The target is a PadR family transcriptional regulator from Actinomycetes, possibly just one domain of the protein. Its site is a largely helical surface, bordered by strands and loops, that mixes hydrophobic and acidic side chains. The binder is a nanobody of 121 residues.

Target sequence: MRERTFLILLALTPQARDGSGITRAVRELSGGAVSLRAATLYGELDRLTGCELIEVDREEAWRGRMRRYYRLDYHGAIELDRQSALRRRAAAMGGGAGAAMGGGLGAGGGSLWRILLRGLSH

Starting nanobody: QVQLVESGGGLVQAGGSLRLSCAASGFTIINDHMAWYRQAPGKEREWVAAISAGSSHQRYADSVKGRFTISRDNAKNTVYLQMNSLKPEDTAVYYCNVVRLFSIGRPLFYWGQGTQVTVSA

Co-folded model of the target and the binder:
């Protein structure tokens, strides 16, 4: 699974989001490293919907435009958990002192792995 | 605390029907994905059906499509599995599962204790 795809699924764990909300969340999760252009984003959203990893939550009209909100599907949650485990395994194999599995906390880290392993804190 | 309690299992002849229930407590199922799994003797636990939060989407394993129907009643905090046209190969312990999506991070999975379904020839 590509990193951008993983970040899209991860962005949808707390709530349904529209396209701009997903783009913003992915940028934040990646520390600015991943910026999704609209064509790339909606291409991925269509593919993920077709694979049953995400689903349309709702559609709303807003200022003459249609907003579509996406949410994680049941199979999307399963795949996200699988992909998270693979990434933790890879991190553990690559870094002795960086093996911050399951709650391991990297101080001041912009690293995607440290953010993912911490979970969102409020 | 989160608990899932399955009921409605039993012995039934091939071609018969059963309805399984999964009563949830310690959380409200309205915003969570729910699923049924089964495990036959000597086999790995396999996914059977899932229903999305808000009941907008149902998904089924190929082996049960057209015979099984998953549904939920949010007011009763309960998920159902209607099993029709039962076959001996449907014999298994059936487990209820919830996936809770609370924050950015790992999904949380909770399991019931299971209910036995036995389909005789």
């Amino acid at each position: 699974m590509r990193e951008r795809t993983f970040l899209i699924l991860l962005a949808l764990t707390p709530q349904a989001r529209d396209g701009s909300g997903i783009t913003r969340a992915v940028r934040e999760l990646s520390g600015g490293a991943v910026s999704l252009r609209a064509a790339t984003l909606y291409g991925e959203l269509d593919r993920l919907t077709g694979c049953e990893l995400i689903e349309v939550d709702r559609e709303e009209a807003w200022r003459g435009r249609m907003r579509r909100y996406y949410r994680l599907d049941y199979h999307g949650a399963i795949e996200l958990d699988r992909q998270s485990a693979l990434r933790r395994r890879a991190a553990a194999m690559g870094g002795g002192a960086g093996a911050a599995m399951g709650g391991g906390l990297g101080a001041g880290g912009g690293s995607l792995w440290r953010i993912l392993l911490r979970g969102l804190s409020h | 605390q989160v608990q899932l309690v399955e009921s409605g299992g039993g012995l039934v002849q091939a071609g018969g029907s059963l309805r399984l229930s999964c009563a949830a407590s310690g959380f409200t199922i309205i915003n969570d994905h729910m699923a049924w799994y089964r495990q036959a003797p000597g086999k790995e636990r396999e996914w059977v059906a899932a229903i999305s939060a808000g009941s907008s989407h149902q998904r089924y394993a190929d082996s049960v499509k057209g015979r099984f129907t998953i549904s939920r009643d949010n007011a009763k905090n309960t998920v159902y599995l209607q099993m029709n046209s039962l076959k001996p190969e449907d014999t298994a312990v059936y487990y209820c599962n919830v996936v809770r999506l609370f924050s950015i991070g790992r999904p949380l999975f909770y399991w019931g204790q299971g209910t036995q379904v036995t389909v005789s020839a």

Residues are numbered sequentially along each chain, without an antibody numbering scheme. All structures and binding outcomes here are computational estimates, and none has been measured.

At the start, the target's Tyr74 sits among the nanobody's His33, Ala35, Tyr37, Ala50, Asn97 and Val99. CDR2 faces the target's Glu52, Glu55 and Asp73, while CDR3 reaches across to its Leu10, Pro14 and Asp81. Each mutant is built on the working design, the best so far, and compared with it.

We begin with His33→Tyr + Ser103→Tyr + Ile104→Thr. In CDR1, His33 hydrogen bonds to the backbone of the target's Leu72 and packs against Asp73 and Tyr74. In CDR3, the backbone of Ser103 bonds to target Thr13, and Ile104 rests on Leu10, Pro14 and Leu29. According to the prediction, this combination makes the binder worse at holding the target. No reliable pose emerges, so the loss cannot be traced to any one mutation.

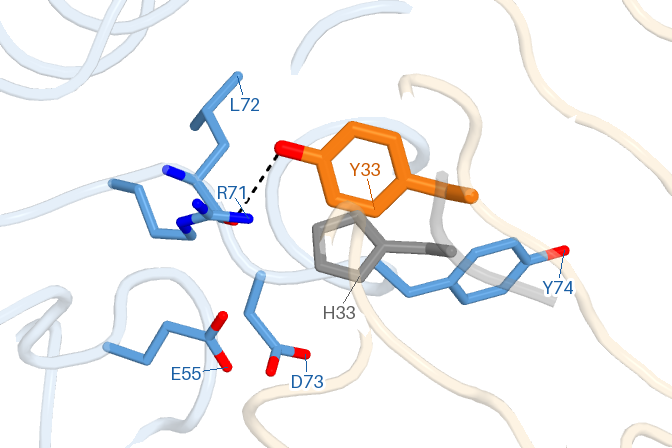
His33→Tyr with target Glu55, Arg71, Leu72, Asp73 and Tyr74; in the close-ups, old side chains are gray, new ones orange and target residues blue. Dashes in these pictures mark polar contacts in a single prediction; some don't hold up in repeat predictions, and the text doesn't count them.

Asn31→Leu changes a CDR1 residue that has no persistent contact with the target. This mutant is predicted to lose affinity. Its placement is uncertain, and the contacts offer no explanation.

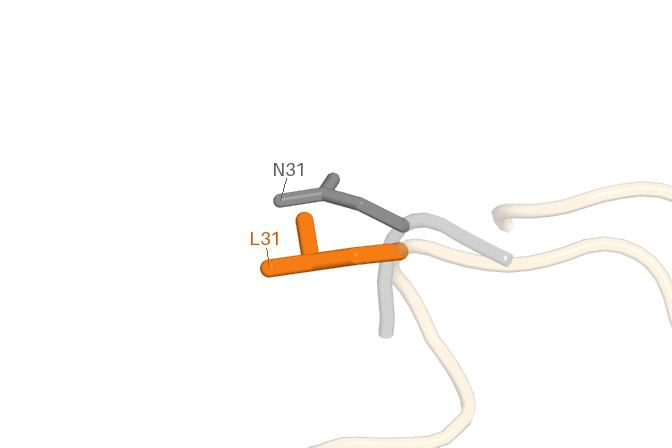
Asn31→Leu, with no target residue near enough to draw.

Ala35→Lys replaces a CDR1 methyl group that lies against the target's Tyr74. For binding, the mutation is computed to be strongly detrimental. There is no convincing pose, but the space beside that ring is probably too tight for a long side chain.

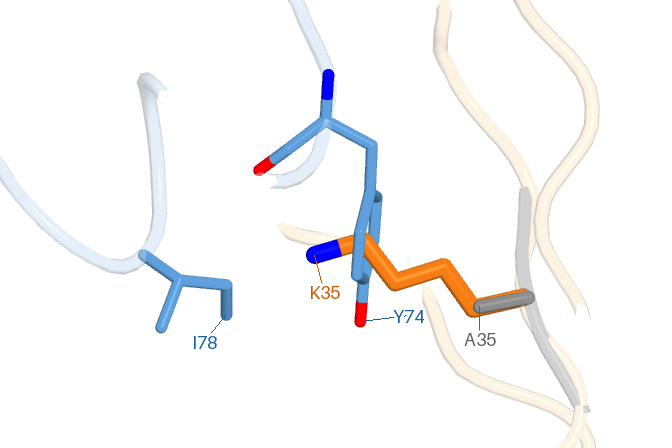
Ala35→Lys laid onto the earlier pose, with target Tyr74 and Ile78.

Next is Ala53→Glu + His57→Lys + Ser103→His. In CDR2, Ala53 grazes the target's Arg71 and His57 packs on Glu55, while Ser103 makes its backbone bond to Thr13. As for this trio, the modelled binder ends up binding worse. The new charges look complementary to their neighbours, but without a dependable pose we cannot say whether they pair or which mutation does the harm.

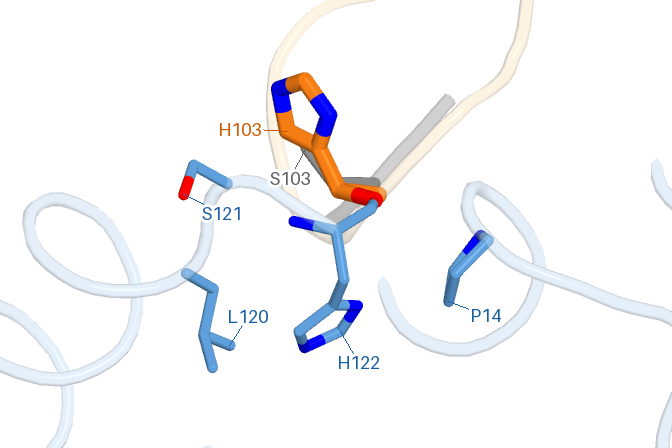
Ser103→His with target Pro14, Leu120, Ser121 and His122.

Ser103→Ala removes only the hydroxyl from the residue bonded to target Thr13. The prediction leaves the binder about as good as before at holding the target. Alanine keeps the hydrogen bond, as one would expect of a backbone interaction, so the hydroxyl seems dispensable. The working design keeps serine.

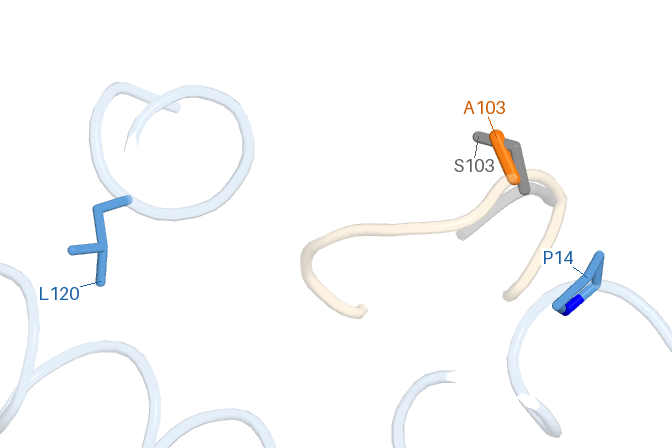
Ser103→Ala with target Pro14 and Leu120.

Ser52→Glu alters a CDR2 residue that just brushes the target's Glu55. The mutant is expected to lose a great deal of affinity. No firm pose is found; a plausible cause is that a longer, negatively charged side chain fits badly near the target's acidic Glu55 and Asp73.

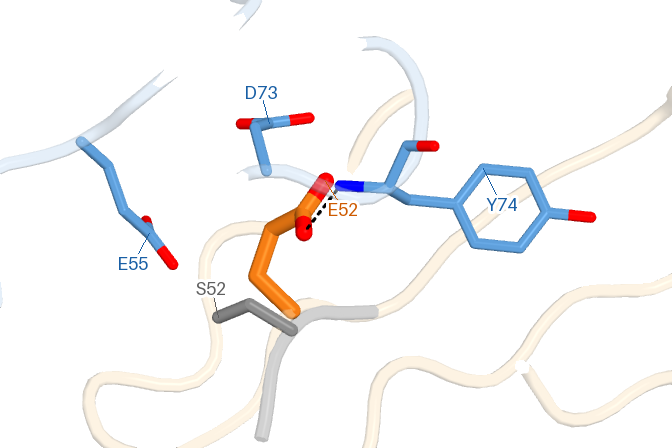
Ser52→Glu with target Glu55, Asp73 and Tyr74.

Ala35→Met + Ser56→His + Arg59→Gln involves the alanine against target Tyr74, a CDR2 serine skimming Glu55, and the CDR2 arginine that forms salt bridges with Glu52 and Asp73. For predicted binding, the set is highly detrimental, and the complex has no trustworthy pose. Glutamine cannot make those salt bridges, and methionine may crowd Tyr74 as lysine presumably does, though the effects cannot be separated.

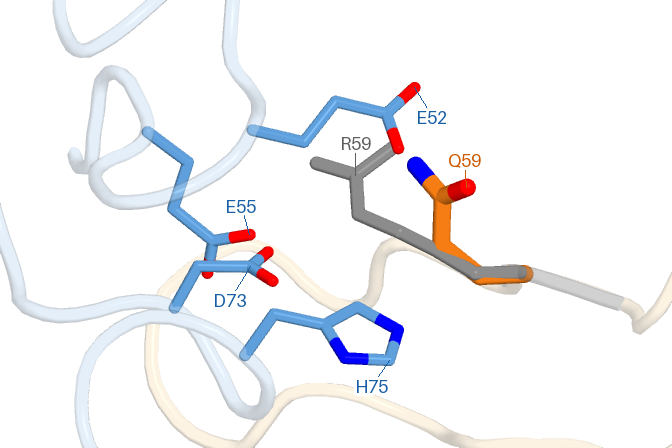
Arg59→Gln laid onto the earlier pose, with target Glu52, Glu55, Asp73 and His75.

Phe102→Leu + Ser103→Arg + Gly105→Asp falls entirely in CDR3. Besides the bond from Ser103 to target Thr13, Phe102 lightly touches Thr13 and Pro14, and Gly105 lightly touches Leu10, Thr13 and Leu80. Here the binder ends up binding worse in the calculation. Its pose is unresolved, but added charges may suit this rather hydrophobic patch poorly, and losing glycine may restrict the loop.

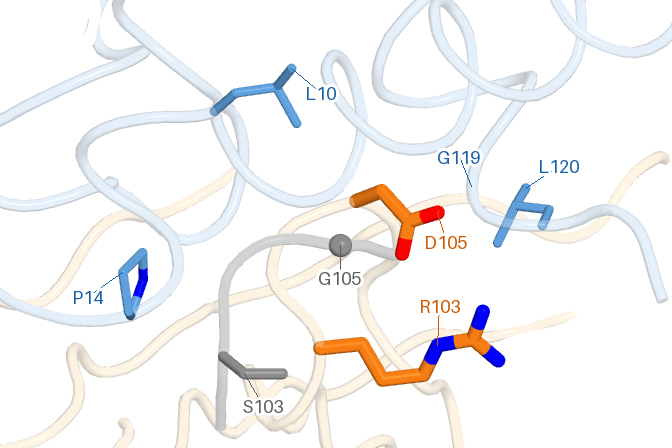
Gly105→Asp and Ser103→Arg with target Leu10, Pro14, Gly119 and Leu120.

Phe109→Leu swaps out the CDR3 ring that packs on the target's Ile78 and Asp81. According to the prediction, the binder holds the target roughly as well as before. Leucine covers the same residues, and the nanobody's Arg59 and Arg106 gain packing on target Asp73 and Asp81, respectively. An aromatic ring appears unnecessary, but the working design stays as it is.

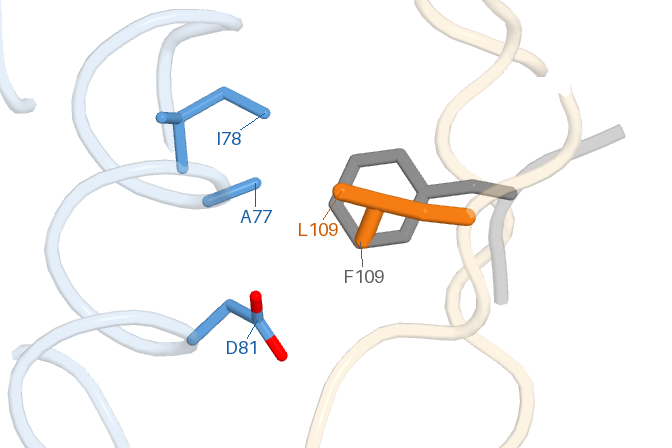
Phe109→Leu with target Ala77, Ile78 and Asp81.

Arg106→Phe changes a CDR3 residue that makes a salt bridge with target Asp81 while lying near the like-charged Arg88. This mutant is predicted to lose affinity. The pose shifts, with phenylalanine packing on target Ser84 and Arg88. The nanobody's Arg59 gains packing on Asp73, but its Ser103 loses the bond to Thr13. Relieving the repulsion apparently does not repay the lost polar contacts.

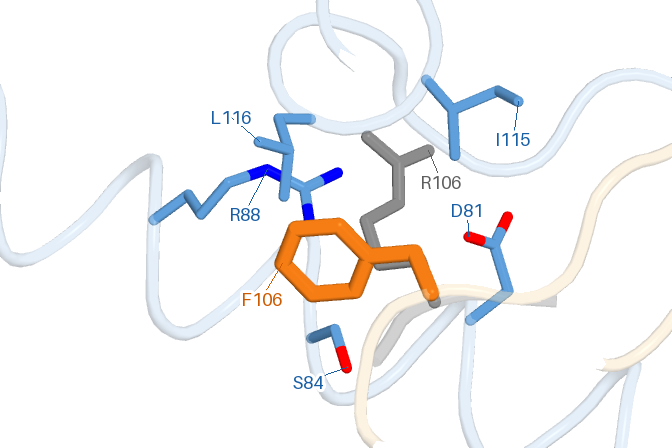
Arg106→Phe, with the old binder laid onto the new pose, near target Asp81, Ser84, Arg88, Ile115 and Leu116.

His33→Phe + Ser56→Tyr + Ile104→Leu replaces the histidine bonded to the backbone of target Leu72, the serine at the edge of Glu55, and the isoleucine on Leu10, Pro14 and Leu29. For binding, the combination is modelled as severely detrimental. With no credible pose the cause stays open, although phenylalanine offers no polar group to the target and tyrosine adds considerable bulk at 56.

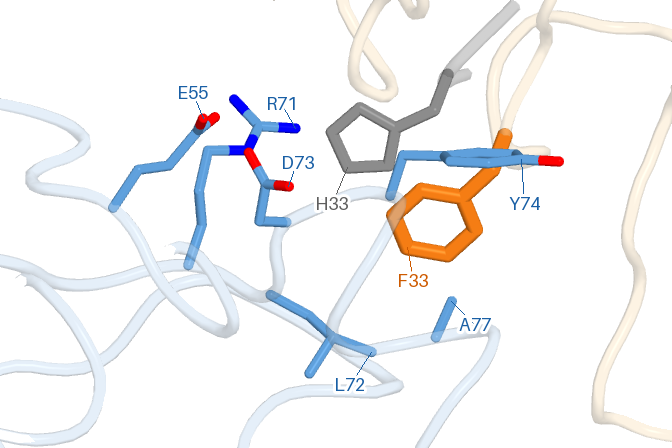
His33→Phe with target Glu55, Arg71, Leu72, Asp73, Tyr74 and Ala77.

Leu101→Lys concerns a CDR3 side chain packed against the target's Leu72. With this mutation, the binder ends up with far weaker predicted binding. It cannot be placed with confidence, probably because a charge now interrupts a hydrophobic contact, not far from the target's positive Arg71.

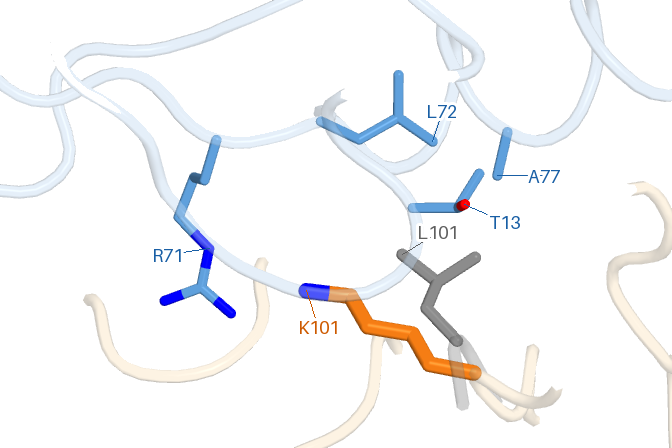
Leu101→Lys laid onto the earlier pose, with target Thr13, Arg71, Leu72 and Ala77.

In Ala50→Ser + Ile104→Thr + Phe109→Asn, the CDR2 alanine lies on target Tyr74, the isoleucine on Leu10, Pro14 and Leu29, and the phenylalanine on Ile78 and Asp81. According to the prediction, these mutations make the binder better at holding the target, and this becomes the working design.

The pose shifts. Ser50 still packs on Tyr74, Thr104 has no lasting contact, and Asn109 hydrogen bonds to Asp81. The nanobody's Ser52 gains bonds to target Asp73 and the Tyr74 backbone, and His33 now reaches Ala77. In exchange, His33 and Leu101 give up their respective hydrogen bond and packing with Leu72, and Ser103 releases Thr13. The new polar contacts may outweigh these losses, though no single mutation can take the credit.

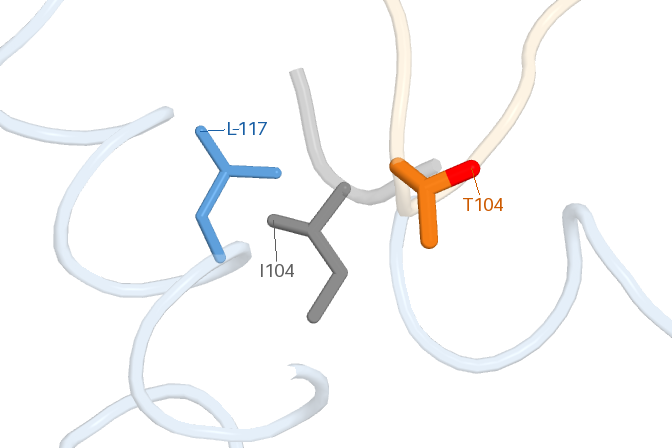
Ile104→Thr, with the old binder laid onto the new pose, near target Leu117.

His57→Arg + Ser103→Tyr is made on this new background, where His57 packs on and hydrogen bonds to target Glu55, and Ser103 has no stable partner. The mutant is expected to gain affinity, and both mutations are carried forward.

The pose moves again. Arg57 forms a salt bridge with Glu55, despite the target's nearby Arg71, and Tyr103 lies across Leu10, Ala11, Pro14 and Leu29. The nanobody's Pro107 gains packing on Asp81, and its Arg106 rests against the like-charged Arg88. The tyrosine ring largely takes over the hydrophobic patch that Ile104 once covered. That and the salt bridge are both plausible sources of the gain.

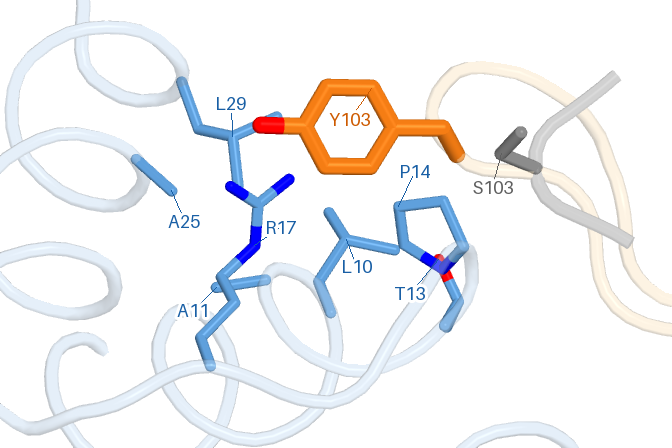
Ser103→Tyr with target Leu10, Ala11, Thr13, Pro14, Arg17, Ala25 and Leu29.

His33→Tyr now comes alone, with the histidine packing on the target's Leu72, Tyr74 and Ala77. For binding, it is computed to be beneficial, and it joins the working design. Tyrosine keeps those contacts and adds Asp73, so the larger ring probably fills the space better. Histidine has already lost its bond to Leu72, which may make it cheaper to replace. All three mutations of the first mutant are now present, so their effect appears to depend on the surrounding sequence.

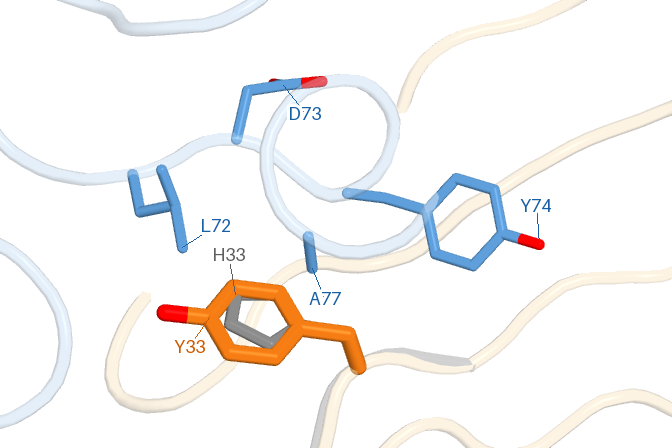
His33→Tyr with target Leu72, Asp73, Tyr74 and Ala77.

Ser52→Gly + Phe102→Tyr + Tyr103→Gln changes the serine bonded to the backbone of target Tyr74, the phenylalanine grazing Leu10 and Thr13, and the tyrosine on the hydrophobic patch. As for this mutant, its predicted binding ends up much worse. None of the new residues keeps a steady contact. The nanobody's Leu101 also comes off target Ala77 and Leu80, although Pro107 picks up Leu80. Losing the serine's hydrogen bond and the ring's packing together is a likely explanation.

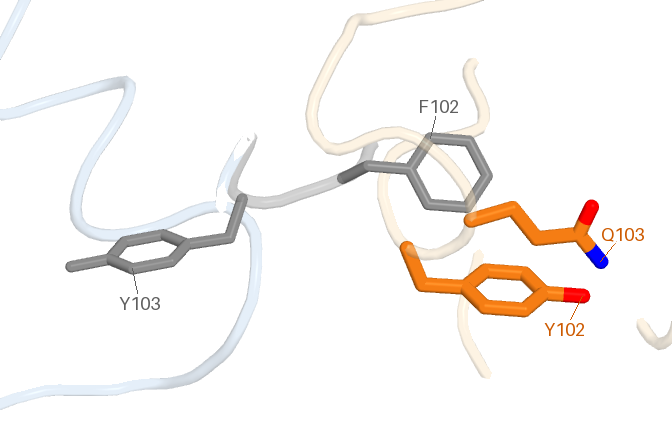
Tyr103→Gln and Phe102→Tyr, with the old binder laid onto the new pose and no target residue near enough to draw.

The best design overall therefore carries His33→Tyr + Ala50→Ser + His57→Arg + Ser103→Tyr + Ile104→Thr + Phe109→Asn. It is predicted to bind far better than the starting nanobody, though its modelled interface is only moderately certain.

Final nanobody: QVQLVESGGGLVQAGGSLRLSCAASGFTIINDYMAWYRQAPGKEREWVASISAGSSRQRYADSVKGRFTISRDNAKNTVYLQMNSLKPEDTAVYYCNVVRLFYTGRPLNYWGQGTQVTVSA

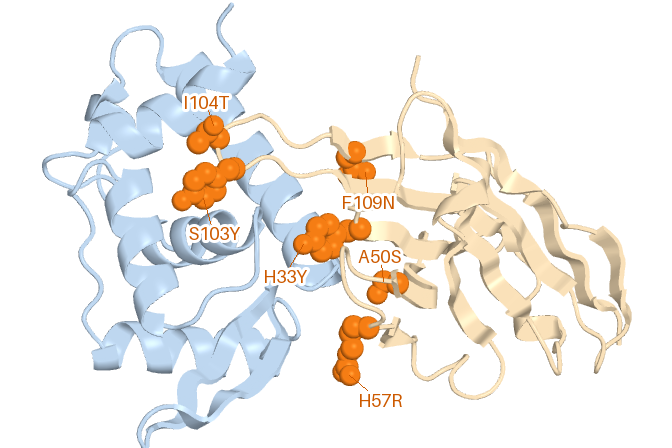
The whole final complex, with the target pale blue, the binder pale orange and the side chains that differ from the start as orange spheres.

The predictions favor a binder that fits closely around the target's Tyr74. On the nanobody, that means tyrosine at 33 in the final pose, small residues at 35 and 50, and hydrogen bonds from Tyr37, Ser52 and Asn97, with Trp47 resting on the neighbouring target His75. They favor arginines at binder positions 57 and 59 opposite the target's Glu55, Glu52 and Asp73, and accommodate a polar asparagine at 109 against its Asp81. The target's nonpolar surfaces are best met by hydrophobic CDR3 side chains: leucine at 101 on Ala77 and Leu80, and a tyrosine ring at 103 on Leu10, Ala11, Pro14 and Leu29.

On the binder, the predictions argue against long side chains at 35, an acid at 52, lysine at 101 and phenylalanine in place of Arg106. Several preferences rest on mutations made together, and the same mutations can fare differently on another background, so each is best judged in the pose it has to fit.